Student: The target is an ABM domain-containing protein from Alphaproteobacteria, possibly just one domain of it, and the site is mostly helices and loops.

Target: MKTLLLFTLINLSGAGAAFAETCGTVKDDTATTAEIVEFRLVDGATQEQFLASAQATTEYLCETDGFVRRSLSRDETGLWTDYVEWTSAELAKTAAEAAMQREDMMPFMMAIDPETISLRYADISTIE

Starting nanobody: QVQLVESGGGLVQPGGSLRLSCAASGITFGLYIEGWYRQAPGKQRELVARSISDVVTLYADSVKGRFTISRDNDKSTVYLQMNSLKPEDTAVYYCNIIRIKDLFSGGKISWGQGTQVTVSS

Structure prediction before any mutation:
Amino acid sequence: MKTLLLFTLINLSGAGAAFAETCGTVKDDTATTAEIVEFRLVDGATQEQFLASAQATTEYLCETDGFVRRSLSRDETGLWTDYVEWTSAELAKTAAEAAMQREDMMPFMMAIDPETISLRYADISTIE
Amino acid sequence: QVQLVESGGGLVQPGGSLRLSCAASGITFGLYIEGWYRQAPGKQRELVARSISDVVTLYADSVKGRFTISRDNDKSTVYLQMNSLKPEDTAVYYCNIIRIKDLFSGGKISWGQGTQVTVSS
């Protein structure tokens, strides 16, 4: 017998707010590390399909130790940036390795052109 | 670290079929992205077909319904079945296999020599 779990997602209307409030609770941990990934999509992947696959990664990130917040953007040339803030670089790297073993992450990874990937980690400074 | 050898190309008439093979060595267990690409003279290399096991598959619009990517894990081999071939399918075909855990580790994608497919008009 399969147990049906019904999750109510809180949907926020409006551009620019999609990921800051998606975990059901506000993440208030201090971010010290930015994980910055740039990439292009493969031919045949649409923006709509890609965004749906990226939304499906939300449950994983919200359950992941050290995750603080995420912003996903695309410039006018079609270059995407997945910017994720973490409480430490070690937790970010651990989370990335674990994500790459999960089948529910595969549609997201499938859309990305691997020859275009650039990954770096940066220390976050607070500016008043 | 993955070594790839493409084979199965040749000369065929329009409407014909070919099956390309990509023998891979150095692969360890895990989820993989396998892909077929092609490059015609004077053009950029383009994606033809791409898959992660049985989970997700993508095809270029120009080959949908005619080409099928598949793999045999026991033989460490990826295939491209090409049916209803057209002169515009003429190109050197390359395979690529990337272990998913290496996707963001800064690993460089290695390309083999490819296999020539010529569809005579």

What does this site offer?

Tutor: Largely nonpolar side chains, including target V42, M100, M106, M109, M110, P114 and I117, along with acids such as E115. Numbering runs sequentially along each chain, with no antibody scheme. Every structure and outcome here is predicted, and none comes from measurement.

Student: With the starting nanobody as the baseline, what does L58→Y/I98→L do?

Tutor: It is predicted to weaken binding. Binder L58 in CDR2 only grazes target V42, G44 and M110, while I98 in CDR3 rests on target P114. The mutant has no reliable pose, so contacts cannot tell us whether the larger ring or the shifted branch is responsible.

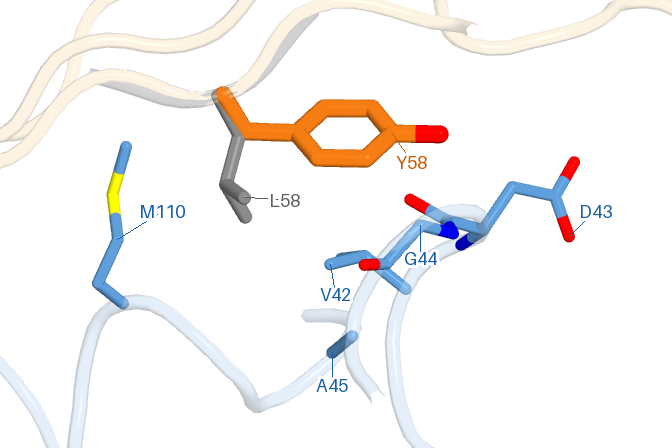
L58→Y is overlaid on the baseline pose near target V42, G44 and M110, with the old side chain gray, the new one orange and target residues blue. Dashes in these pictures mark polar contacts in a single prediction; the description keeps to bonds found in a majority of the models.

Student: And K101→F/F104→Q, in CDR3?

Tutor: The predicted effect is negative, again without a dependable pose. Binder K101 hardly reaches target M100, but F104 lies against target V37, M100, M109 and I117. Polar glutamine plausibly suits that greasy patch poorly, though the mutations are not separated.

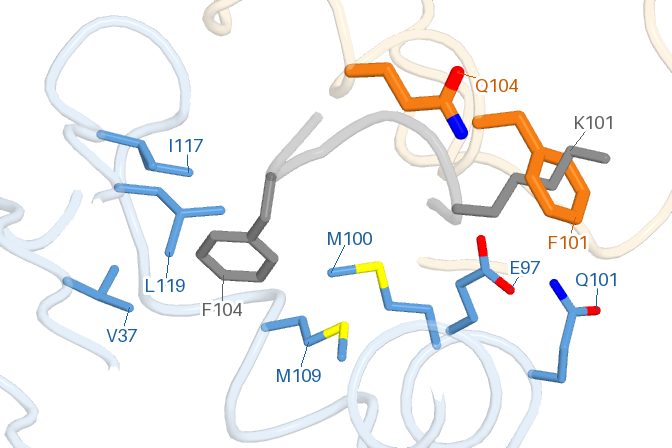
K101→F/F104→Q is overlaid on the baseline pose beside target V37, M100, M109 and I117.

Student: What about K101→S/L103→F?

Tutor: This mutant is predicted to bind far better and becomes the baseline. Binder F103 keeps leucine's contacts with target M109, P114 and I117 and adds I112, while S101 stays marginal. Packing of binder R50 on target V42 and binder I100 on target M106 is lost. The ring probably fills the nonpolar surface more fully, but removing lysine may also contribute.

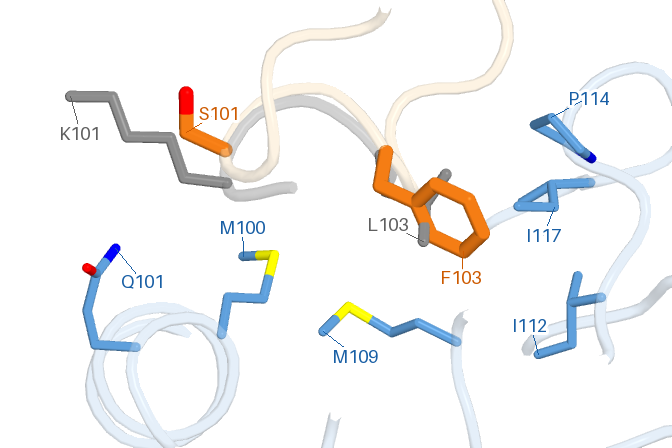
K101→S/L103→F is shown with target M100, M109, I112, P114 and I117.

Student: How does V56→L/I100→V fare?

Tutor: It is predicted to strengthen binding, and both mutations carry forward. In CDR2, the longer L56 reaches target P107 as well as M106 and M110. In CDR3, the smaller V100 still meets target M100 and M109. Either the added reach or the trimmed bulk could improve the fit.

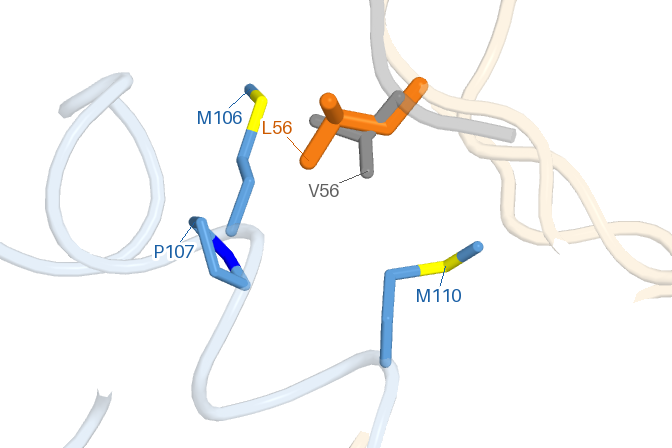
V56→L appears beside target M106, P107 and M110.

Student: What if CDR3 takes G106→E/G107→W?

Tutor: That is predicted to destabilize the complex. Binder G106 skims target I117, whereas E106 finds no steady partner. The new W107 gains contact with target P114, but binder I109 stops packing there, as does binder W111 on target E115. Losing flexible glycines may strain the loop; the contacts alone leave the cause open.

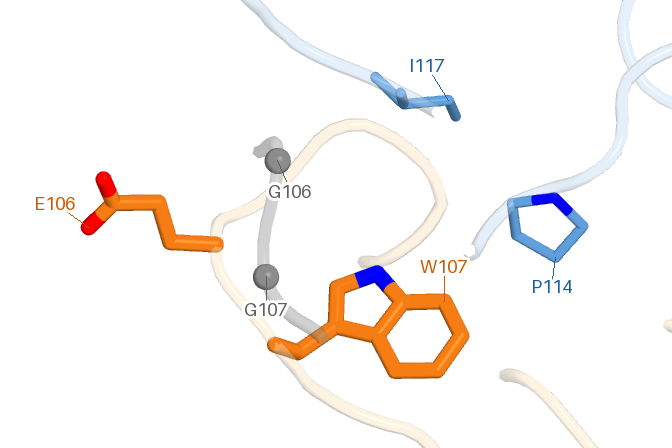
G106→E/G107→W is drawn with target P114 and I117.

Student: And L31→M/F104→W?

Tutor: Predicted binding is about the same, so the baseline stays. In CDR1, M31 settles against target M106, which leucine only brushes. Binder W104 meets the same target residues as phenylalanine: V37, M100, F108, M109, I112 and I117. That patch seems to accept either aromatic ring.

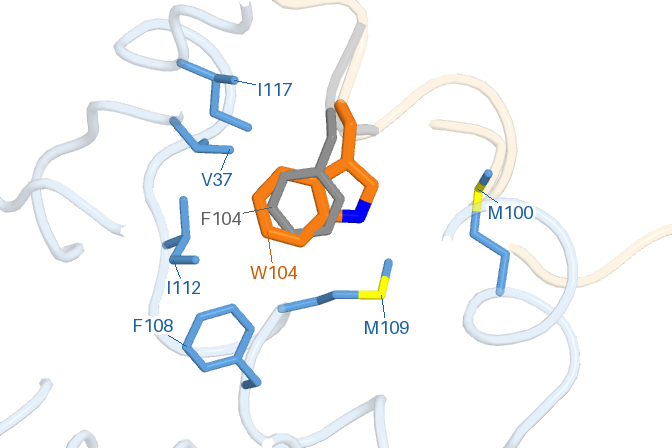
F104→W is shown among target V37, M100, F108, M109, I112 and I117.

Student: What happens with L56→K/I98→E?

Tutor: The predicted effect is strongly negative, and no trustworthy pose emerges. In the baseline, L56 covers target M106, P107 and M110, and I98 covers target P114. Burying a charge against such nonpolar residues is probably costly, though the two positions need not share the blame equally.

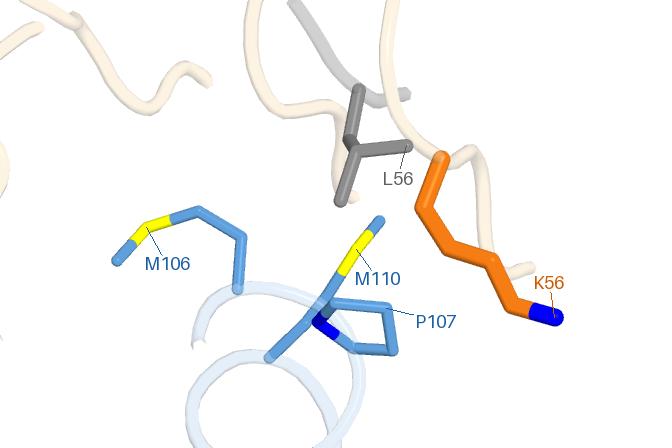
L56→K appears with target M106, P107 and M110.

Student: How about V100→A/I109→R?

Tutor: It is predicted to bind worse. Binder R109 keeps isoleucine's contacts with target P114 and E115 and adds a salt bridge to E115, and binder L31 gains packing on target M106. But A100 only grazes target M100 and M109, which valine presses against. That lost packing may outweigh the gains.

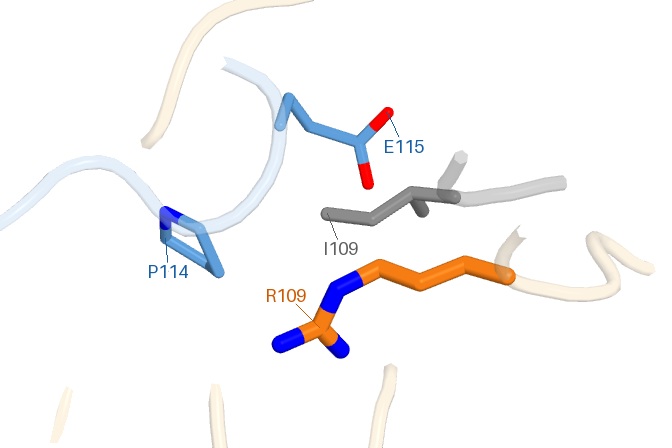
I109→R is shown beside target P114 and E115.

Student: And L56→S/I109→L?

Tutor: The predicted effect is neutral. Binder L109 preserves the contacts with target P114 and E115. S56 gives up target M106 and P107 and scarcely reaches M110, suggesting that packing from position 56 is dispensable here.

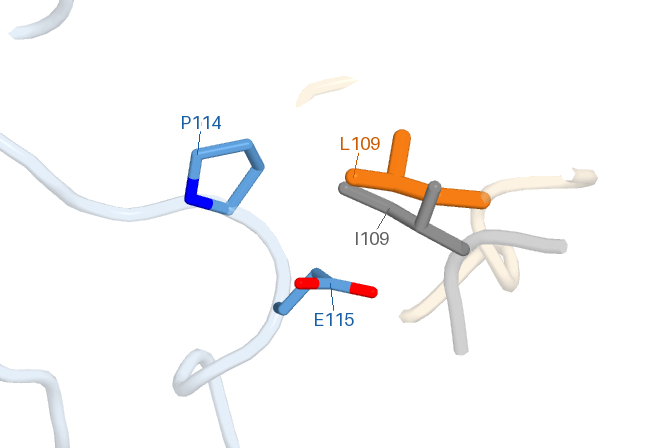
I109→L is drawn next to target P114 and E115.

Student: What does L56→D/F104→W do?

Tutor: It leaves predicted binding essentially unchanged. Binder D56 retains only target M110, and W104 covers the same patch as phenylalanine. Binder I109 and W111 lose their packing on target P114 and E115 respectively, so those losses need not be harmful. Nor is a charge at position 56 always damaging.

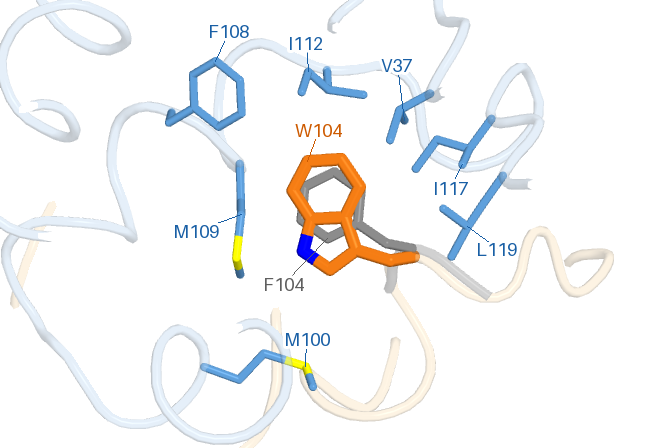
F104→W appears amid target V37, M100, F108, M109, I112, I117 and L119.

Student: What about S51→M/S101→D?

Tutor: Little change in binding is predicted. Position 51 in CDR2 only skims target M110 with either side chain. Binder D101 swaps serine's faint contact with target M100 for a hydrogen bond to target Q101, which may merely replace bonds to water. Neither mutation is kept.

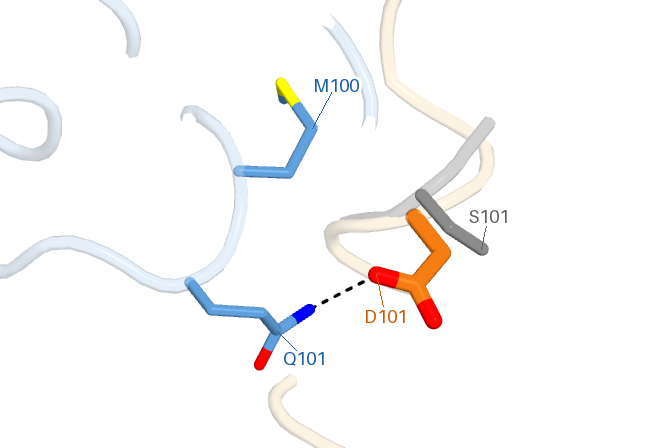
S101→D is shown with target M100 and Q101.

Student: And L31→R/I52→S, in CDR1 and CDR2?

Tutor: This pair is predicted to stabilize the complex and becomes the baseline. Where leucine makes only glancing contact, binder R31 hydrogen-bonds to the backbone of target M100 and lies along M106. Binder S52 lets go of target M106 but keeps M110, and binder I33 now packs against target M106, M109 and M110. Arginine may anchor CDR1 while the smaller serine makes room for I33, but neither can be credited alone.

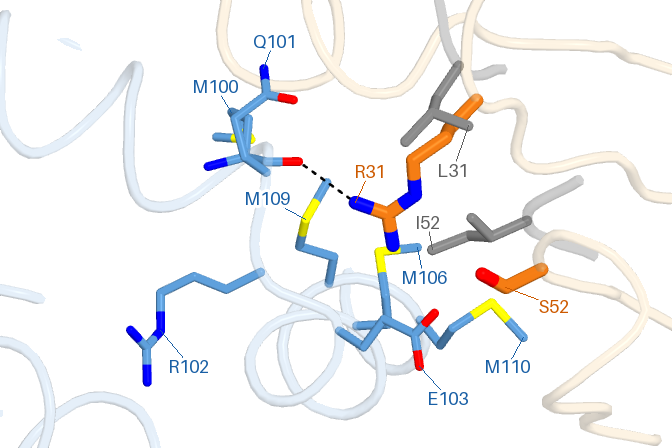
L31→R/I52→S is drawn with target M100, E103, M106, M109 and M110.

Student: How does F29→S/L58→I compare?

Tutor: It is predicted to bind about equally well. Position 29 in CDR1 has no steady target contact either way. Binder I58 keeps target V42, G44 and M110 but loses A45. A salt bridge appears between binder R31 and target E103, with no net benefit.

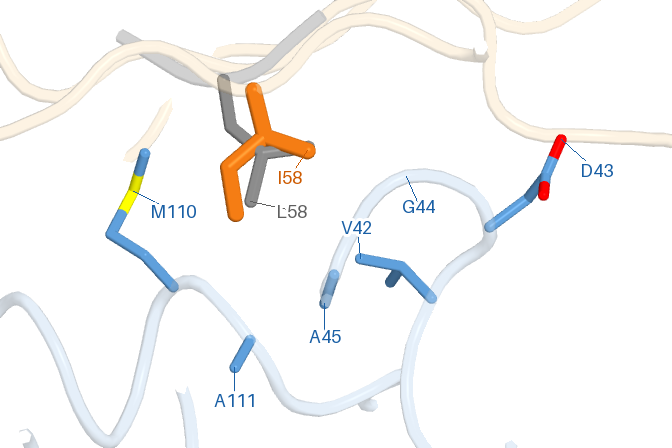
L58→I appears near target V42, G44, A45 and M110.

Student: And R50→K/S51→T, in CDR2?

Tutor: Predicted stability holds level. Like arginine, binder K50 lies against target M110 and hydrogen-bonds to the backbone of M110 and I112, so either long donor seems to serve. Binder T51 remains peripheral.

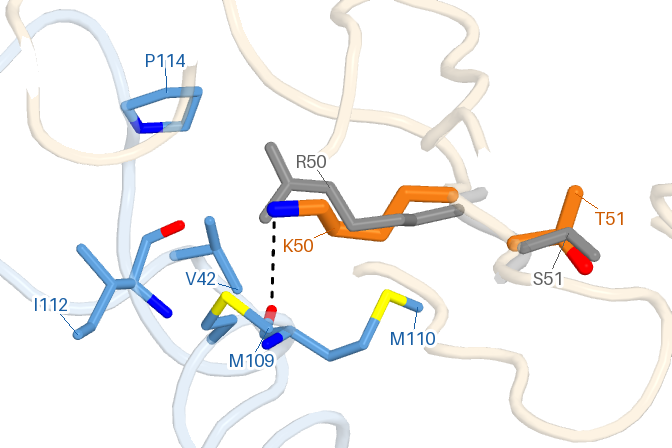
R50→K/S51→T is shown beside target V42, M110, I112 and P114.

Student: What of Y59→F/G106→Y?

Tutor: No appreciable effect is predicted. In CDR2, F59 brushes target D43 as well as G44, while Y106 finds no lasting partner. Binder R31 pairs with target E103, but binder D61 approaches the like-charged target D43, and these effects may offset each other.

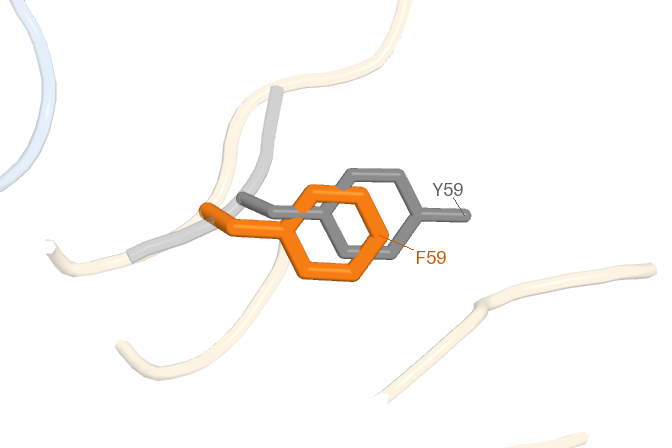
Y59→F is shown with no target residue near enough to draw.

Student: And L58→R/I109→H?

Tutor: They are predicted to weaken binding. Binder R58 keeps target A45 and hydrogen-bonds to the M110 backbone, but gives up packing on V42, G44 and M110. Binder H109 stays on target P114 and trades packing on E115 for a hydrogen bond. Meanwhile binder R50 gains contact with target P114 but loses its bond to M110, and binder W111 loses its bond to target E115. The new bonds seem simply to displace existing ones, at the cost of nonpolar contact.

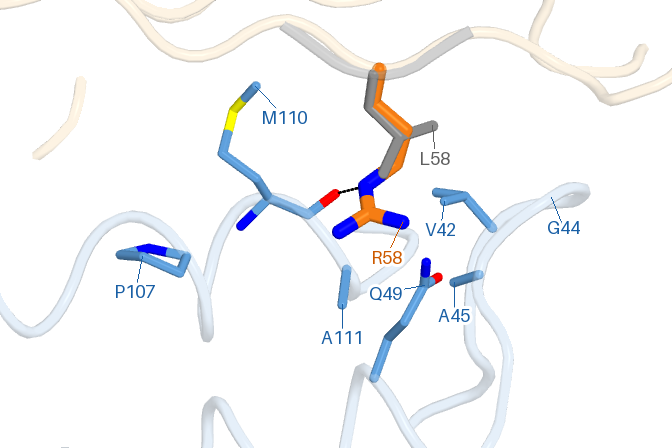
L58→R is drawn with target V42, G44, A45 and M110.

Student: Which design comes out best overall?

Tutor: The one carrying L31→R/I52→S/V56→L/I100→V/K101→S/L103→F. It is predicted to bind far better than the start, with moderate confidence in the modelled interface.

Its sequence: QVQLVESGGGLVQPGGSLRLSCAASGITFGRYIEGWYRQAPGKQRELVARSSSDVLTLYADSVKGRFTISRDNDKSTVYLQMNSLKPEDTAVYYCNIIRVSDFFSGGKISWGQGTQVTVSS

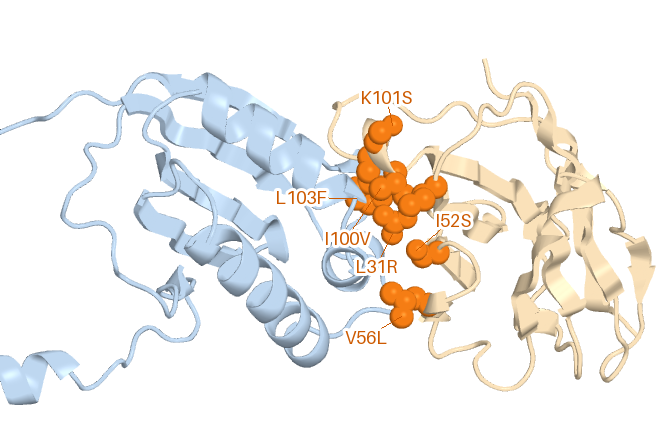
The whole final complex has the target in pale blue and the binder in pale orange, with side chains that differ from the start as orange spheres.

Student: So what does this target want from a binder?

Tutor: The predictions favor aromatic rings at binder positions 103 and 104, against target M109, I112 and I117. Around them they favor aliphatic side chains: binder I33 and V100 on the target's methionines, I98 and I109 on target P114, and leucine or isoleucine at 58 near target V42. Long hydrogen-bond donors at binder 31 and 50 suit the target's backbone, with a small residue at 52 accompanying R31. Position 56 is more forgiving.

Since the mutations come in pairs, the cautions are inferences. The predictions argue against a polar residue at binder 104, a charge at 98, alanine at 100, replacing both glycines at 106 and 107 with large residues, and giving up nonpolar packing for an extra salt bridge or hydrogen bond.